# Design review: a minibinder for bacterial L-threonylcarbamoyladenylate synthase

Target sequence: MIRSSSSQAHPVEQVRWSQLEAPVLRAVEVLVGGGVVVYPTETVYGIGTSLTVGDEGIERVRRAKGSPPGRPFLVLVDSLERAFSLWSTVSPLARQLAERHWPGPLTLIAPAAKGLPEGLLGRVERDGEELSTVSVRVPGDLRLTRLLRALGAPLLSTSANLKGEPPPVRFADVDVQALRPDLAIDAGACVGGLPSTLVSVAGSEPMVLRQGELVIEEFES

Starting binder: STEIFLIELDDDDDDDEALKSKAREMFKSILKKNGLSRKGARMKAARIRNKRTGTTYLLIIIFT

The two are predicted to dock like this:
Amino acid sequence: MIRSSSSQAHPVEQVRWSQLEAPVLRAVEVLVGGGVVVYPTETVYGIGTSLTVGDEGIERVRRAKGSPPGRPFLVLVDSLERAFSLWSTVSPLARQLAERHWPGPLTLIAPAAKGLPEGLLGRVERDGEELSTVSVRVPGDLRLTRLLRALGAPLLSTSANLKGEPPPVRFADVDVQALRPDLAIDAGACVGGLPSTLVSVAGSEPMVLRQGELVIEEFES
Amino acid sequence: STEIFLIELDDDDDDDEALKSKAREMFKSILKKNGLSRKGARMKAARIRNKRTGTTYLLIIIFT
């Protein structure tokens, strides 16, 4: 077995988000090539790859984070129409929440459409049966929306933290050297500072799985 | 059948009891408008607050 004696890690390519189109175009170029990108959202920094890479891309991101197998990702899309196409059913509640809070800091989990990569899928039990689910968000960051539109494909996404660490709000808090993305986009601090609120509408009743920028307080009946 | 309402709230509507009362009045109004009795109907309500914008909503879900 022959190994290089060089121990120096090569620098990760970094660009700053500016008012110009160049950083978006570079990110699209990397994603179209099957690469992994760290990017800001209006809540926290994300790491992901194009859905068109499929399970291979999901596995690469999972390894970079040190995440255990079977943990689902979310999918970022640029529109309600594209979001709804990822679900087999769009309940009245899912539609109302999406129409009111998207683009924005809400992630919705609903029954998955057929044909999605296995590593994307979550699971929920309903009436003794296991259903596949997918988590979807239309993010509120305008440049991320432009990136998604230019990419022309959903972006597989998770927070850009290592296992056990909090989701990073500032680029300085992203461990770029440990994550080893093909490109990291530096926009300083994200506006929100809290992750998206996670709501499941896949079961018989809605459930808030994570409180975030939207605080949802159910009244007792 | 399920009806969903998201009502944006003014700043002075942050009292939980007032919001519960508003939800109950809406429930009664919807039942009357649709000619339904409370038998077989139920309601869930929640406050949704966007911490960044400060915007608050009353979510009402009516199952009939």

Nothing was measured in the laboratory; all structures and effects on binding were predicted by a model.

## 1. R49V and N50T

The R49V and N50T variant showed a large loss in predicted affinity against the starting design, which remained the reference. In binder strand 2, R49 had formed a backbone hydrogen bond with target V215, and N50 had rested against target L214. The variant could not be placed reliably, and neither replacement could be blamed alone.

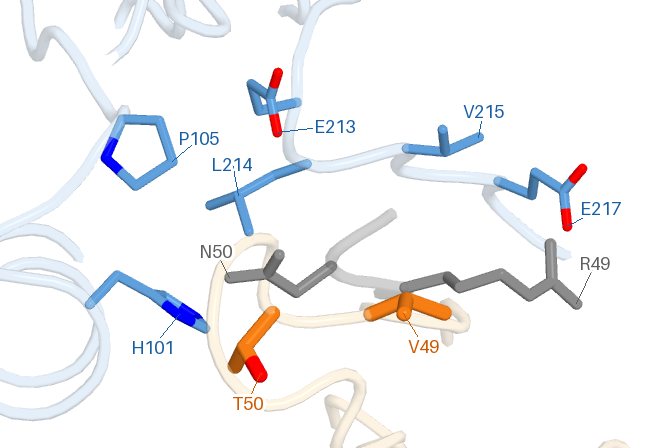
R49V and N50T overlaid on the reference pose near target L214, V215 and E217, with old side chains gray, new ones orange and target residues blue. Here and below, any dashes link polar atoms that lie close in one sampled model; the text counts only contacts that most of the models share.

## 2. I48E

Applied to this binder, I48E was predicted to be highly detrimental to binding. I48, in strand 2, had packed against target L214 and I216, whereas the variant found no dependable position. Pressing a charged carboxylate against these hydrocarbon side chains probably carried a heavy desolvation cost.

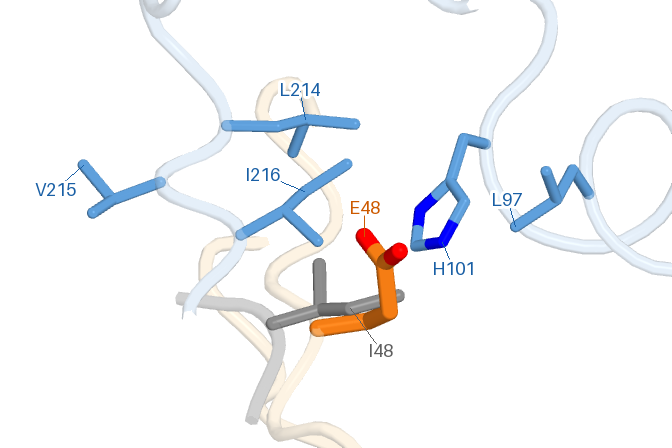
I48E superimposed on the reference pose beside target L214 and I216.

## 3. R42H and R52Y

With R42H and R52Y, computed affinity came out behind the reference. R42 in strand 2 had made a salt bridge with target E205, and loop residue R52 had touched target V191. The new contacts were uncertain. A mostly neutral histidine may have weakened the charge pairing, although the tyrosine could also have contributed.

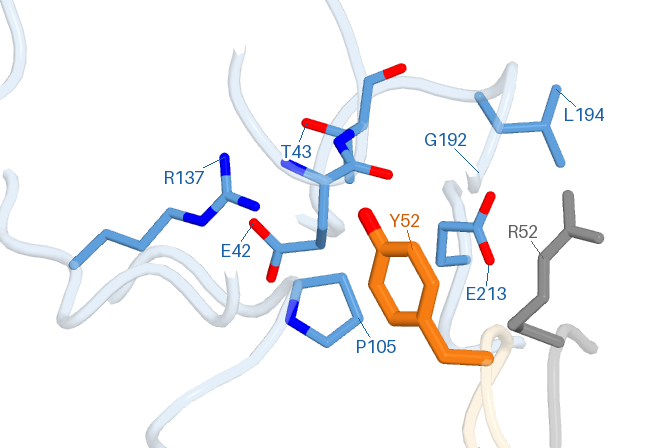
R52Y overlaid on the reference pose near target G192, L194 and E213.

## 4. I4L

When I4L was introduced, the predicted verdict for binding was impairment. I4, in strand 1, had lain against the target's helical residues P92, L93 and Q96. Leucine gave no trustworthy pose despite having the same volume, which suggested that the position of the side chain's branch mattered.

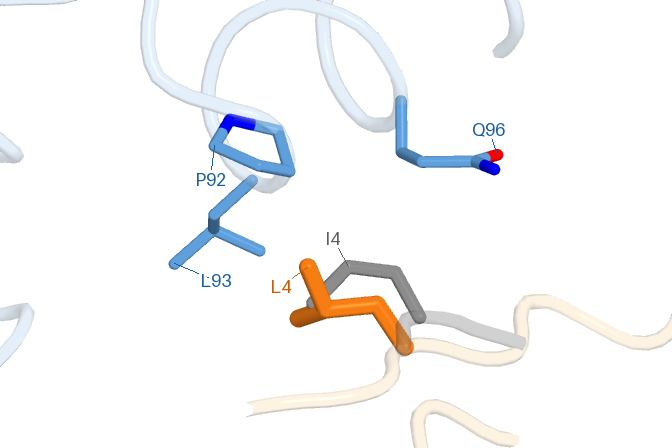
I4L beside target P92, L93 and Q96.

## 5. I4V

Modelled binding strength for I4V was far higher than for the reference, and this variant became the new reference. V4 kept the packing against target P92, L93 and Q96 and added a hydrogen bond from its backbone to Q96. Elsewhere, binder L58 reached target F219, while binder D16 and A46 lost contact with target F219 and E218, respectively. Valine retains isoleucine's β-branch with one carbon fewer, which may have let the strand settle closer to the helix.

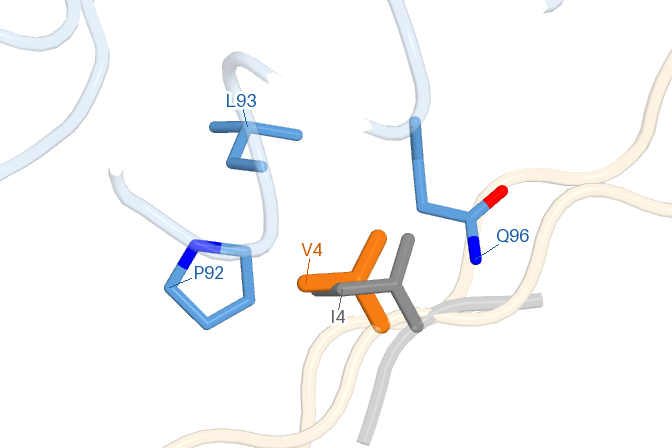
I4V beside target P92, L93 and Q96.

## 6. V4F

The expected consequence of V4F was greatly weakened binding. Valine's contacts with target P92, L93 and Q96 gave way to an unresolved interface. Phenylalanine is also hydrophobic, but its ring was probably too bulky for this spot.

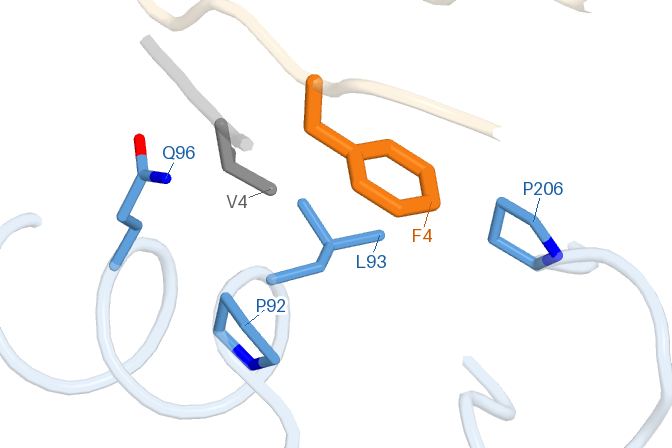
V4F with target P92, L93, Q96 and P206.

## 7. R49E

R49E brought a large loss in predicted affinity. In the reference, R49 had paired its backbone with target V215, packed against that residue and formed a salt bridge with target E217. No reliable arrangement emerged for the variant. Reversing the charge plausibly turned attraction to this acidic target strand into repulsion.

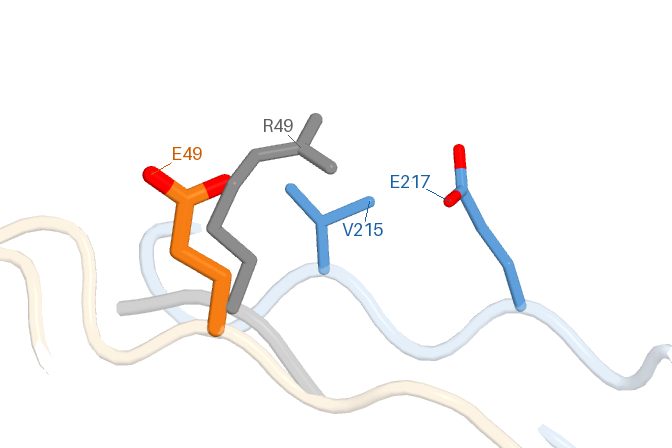
R49E laid over the reference pose next to target V215 and E217.

## 8. A45E and I61A

Together, A45E and I61A were predicted to be very damaging to binding. A45 in strand 2 had made backbone hydrogen bonds with target F219 and E220 and nestled against F219, while I61 in strand 3 had covered target L93. The variant's placement was uncertain. Either an added charge among the target's glutamates or reduced hydrophobic packing could have been responsible.

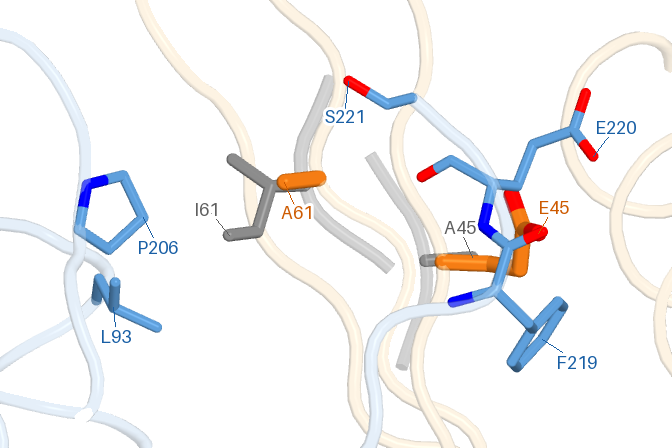
A45E and I61A overlaid on the reference pose with target L93, F219 and E220.

## 9. V4W

The computed affinity of the V4W variant fell far behind the reference. Where valine had fitted against target P92, L93 and Q96, tryptophan yielded no convincing fit. As with phenylalanine, limited room was the likely cause.

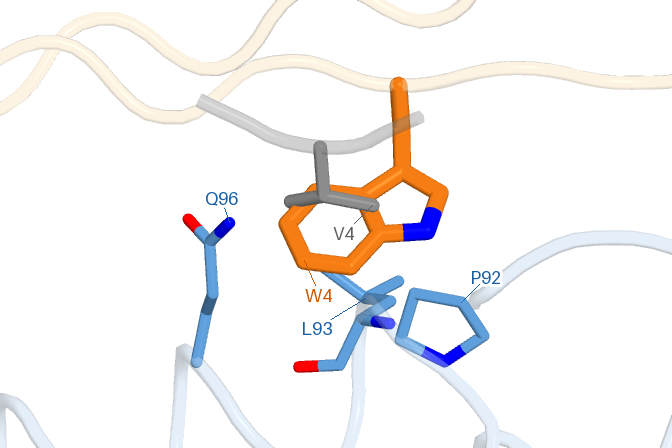
V4W beside target P92, L93 and Q96.

## 10. R42D and N50G

With R42D and N50G introduced, the model's verdict was severely impaired binding. R42 had paired with target E205 and N50 had contacted target L214, but their successors could not be positioned with confidence. Aspartate might have repelled E205, and glycine might have removed packing and loosened strand 2; the two effects were not separated.

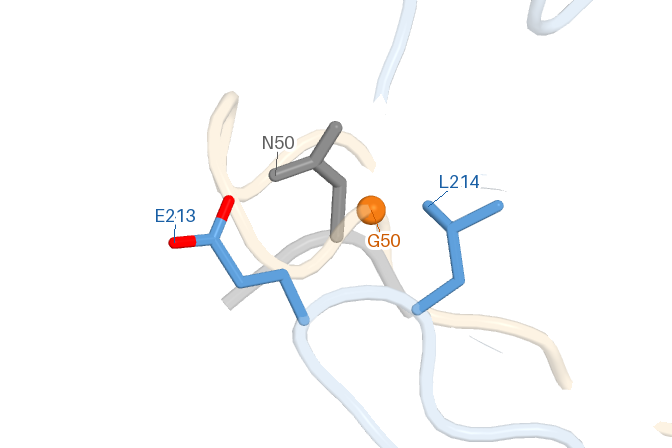
N50G superimposed on the reference pose near target E213 and L214.

## 11. K51V

Predicted binding strength for K51V was higher than for the reference, so it was carried forward alongside I4V. This loop residue kept its backbone hydrogen bond and packing with target E213 but no longer touched target V215. The contacts did not explain the gain, though they suggested that lysine's charge was dispensable here.

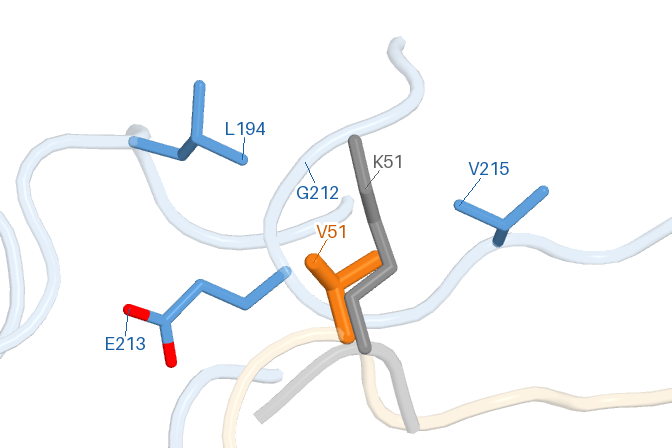
K51V with target L194, E213 and V215.

## 12. R47N

The modelled consequence of R47N was much weaker binding. This strand 2 position kept its backbone hydrogen bond with target E217, but lost the salt bridge to it and instead leaned on target F219. Short, neutral asparagine was apparently a poor substitute for a long, positive side chain beside the acidic strand.

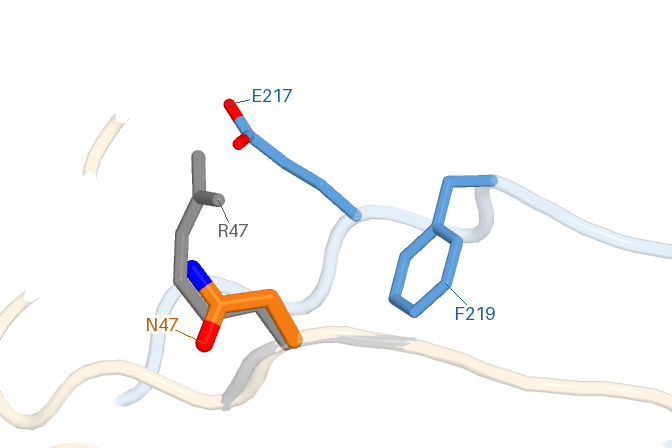
R47N beside target E217 and F219.

## 13. L6I and K44M

The L6I and K44M variant showed essentially no change in predicted affinity and was not retained. In strand 1, I6 added target Q96 and L97 to the contact L6 had made with target R100. In strand 2, M44 gave up lysine's salt bridges with target E205 and E218, still touched target S221 and reached target P206. Binder R47 also lost its salt bridge with target E217. Extra packing may have offset the missing charge pairs.

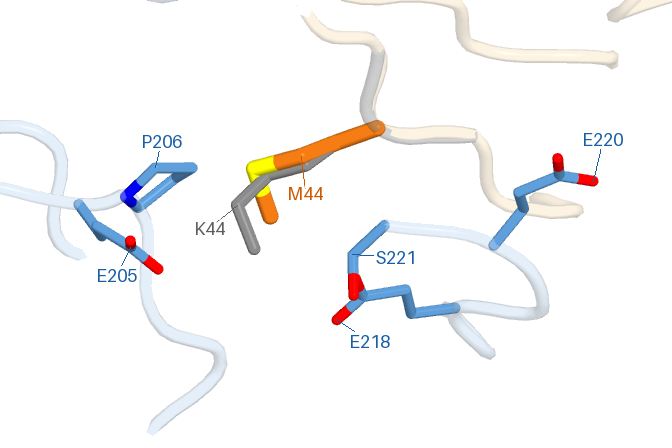
K44M among target E205, P206, E218 and S221.

## 14. V4M and N50W

Applied together, V4M and N50W were predicted to harm binding severely. V4 had sat against target P92, L93 and Q96, and N50 against target L214; the variant had no well-defined pose. A penalty for the longer methionine would fit the earlier results at position 4, but the bulky tryptophan could equally have caused the loss.

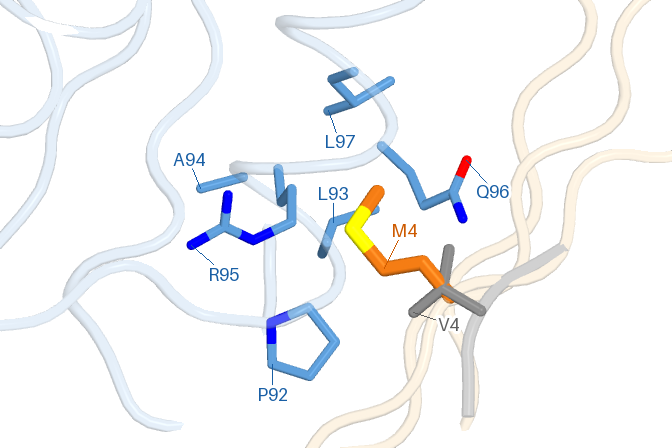
V4M overlaid on the reference pose near target P92, L93 and Q96.

## 15. A45V and F63Y

With A45V and F63Y, computed affinity came out ahead of the reference, and both replacements were kept. V45 preserved the packing and backbone hydrogen bond with target F219 but dropped the bond to target E220. F63 had only grazed target E205, and Y63 brushed both E205 and target P206.

Binder D16 and R47 gained contact with target F219 as binder A23 lost it, and target E220 lost its salt bridge with binder R24 and its packing with binder M43. Repacking around F219 may have helped, but neither replacement was tested alone.

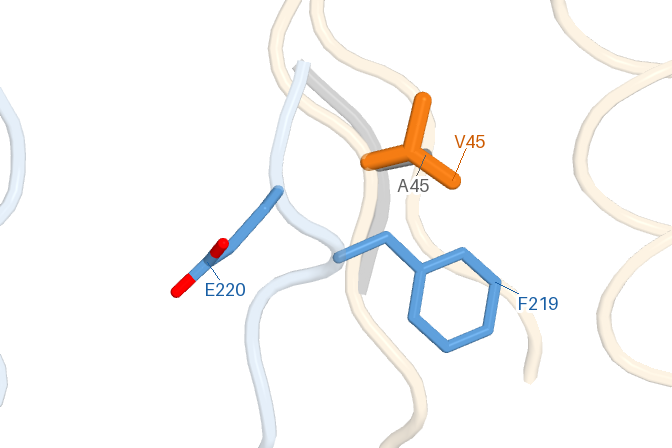
A45V beside target F219 and E220.

## 16. S37A and R47K

When S37A and R47K were introduced, predicted binding stayed about the same, and the reference stood. Loop position 37 had no lasting contact with the target in either form. Like arginine, K47 formed a backbone hydrogen bond with target E217 and lay against target F219, consistent with either long, positive side chain serving here.

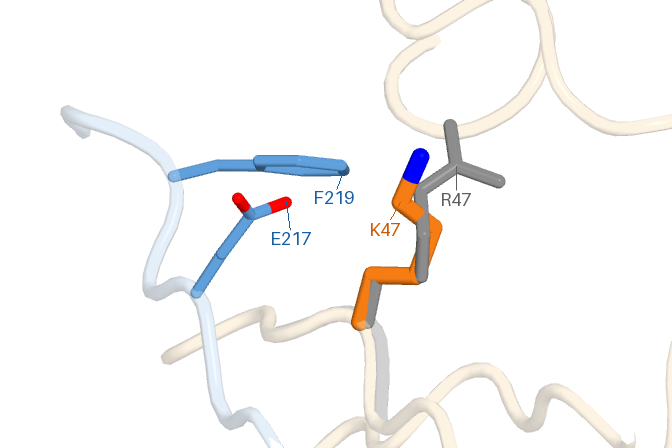
R47K beside target E217 and F219.

## The resulting design

The best design carried I4V, A45V, K51V and F63Y. It was predicted to bind far better than the starting binder, and its interface was modelled with confidence.

Final binder: STEVFLIELDDDDDDDEALKSKAREMFKSILKKNGLSRKGARMKVARIRNVRTGTTYLLIIIYT

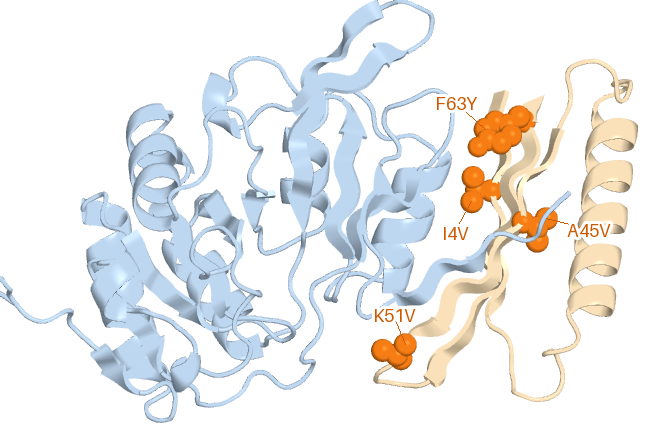
The final complex, with the target pale blue, the binder pale orange and the side chains that differ from the start as orange spheres.

## What the predictions favored

The predictions favored a binder strand and adjoining loop running along the target's C-terminal segment, with binder positions 45, 47, 49 and 51 making backbone hydrogen bonds to target F219, E217, V215 and E213. Valine suited position 51 and, in company with Y63, position 45. Long, positive side chains at binder positions 42, 47, 49 and 52 complemented the target's glutamates. Binder K44 did too, although methionine was tolerated there alongside L6I.

Against the target helix, binder position 4 did best with small, β-branched valine. Hydrophobic binder residues L59 and I61 covered target L93, binder L6 and Y57 met target R100, and binder I48 rested on target I216 in the paired strand. Binder helix 1 lay against target F219.

The changes to avoid, on these predictions, were leucine or large aromatics at position 4, glutamate at 48 or 49, and asparagine at 47. Replacing R42, N50, R52 or I61, or placing glutamate at 45, also looked unfavorable, but only in paired replacements that left the individual effects unknown.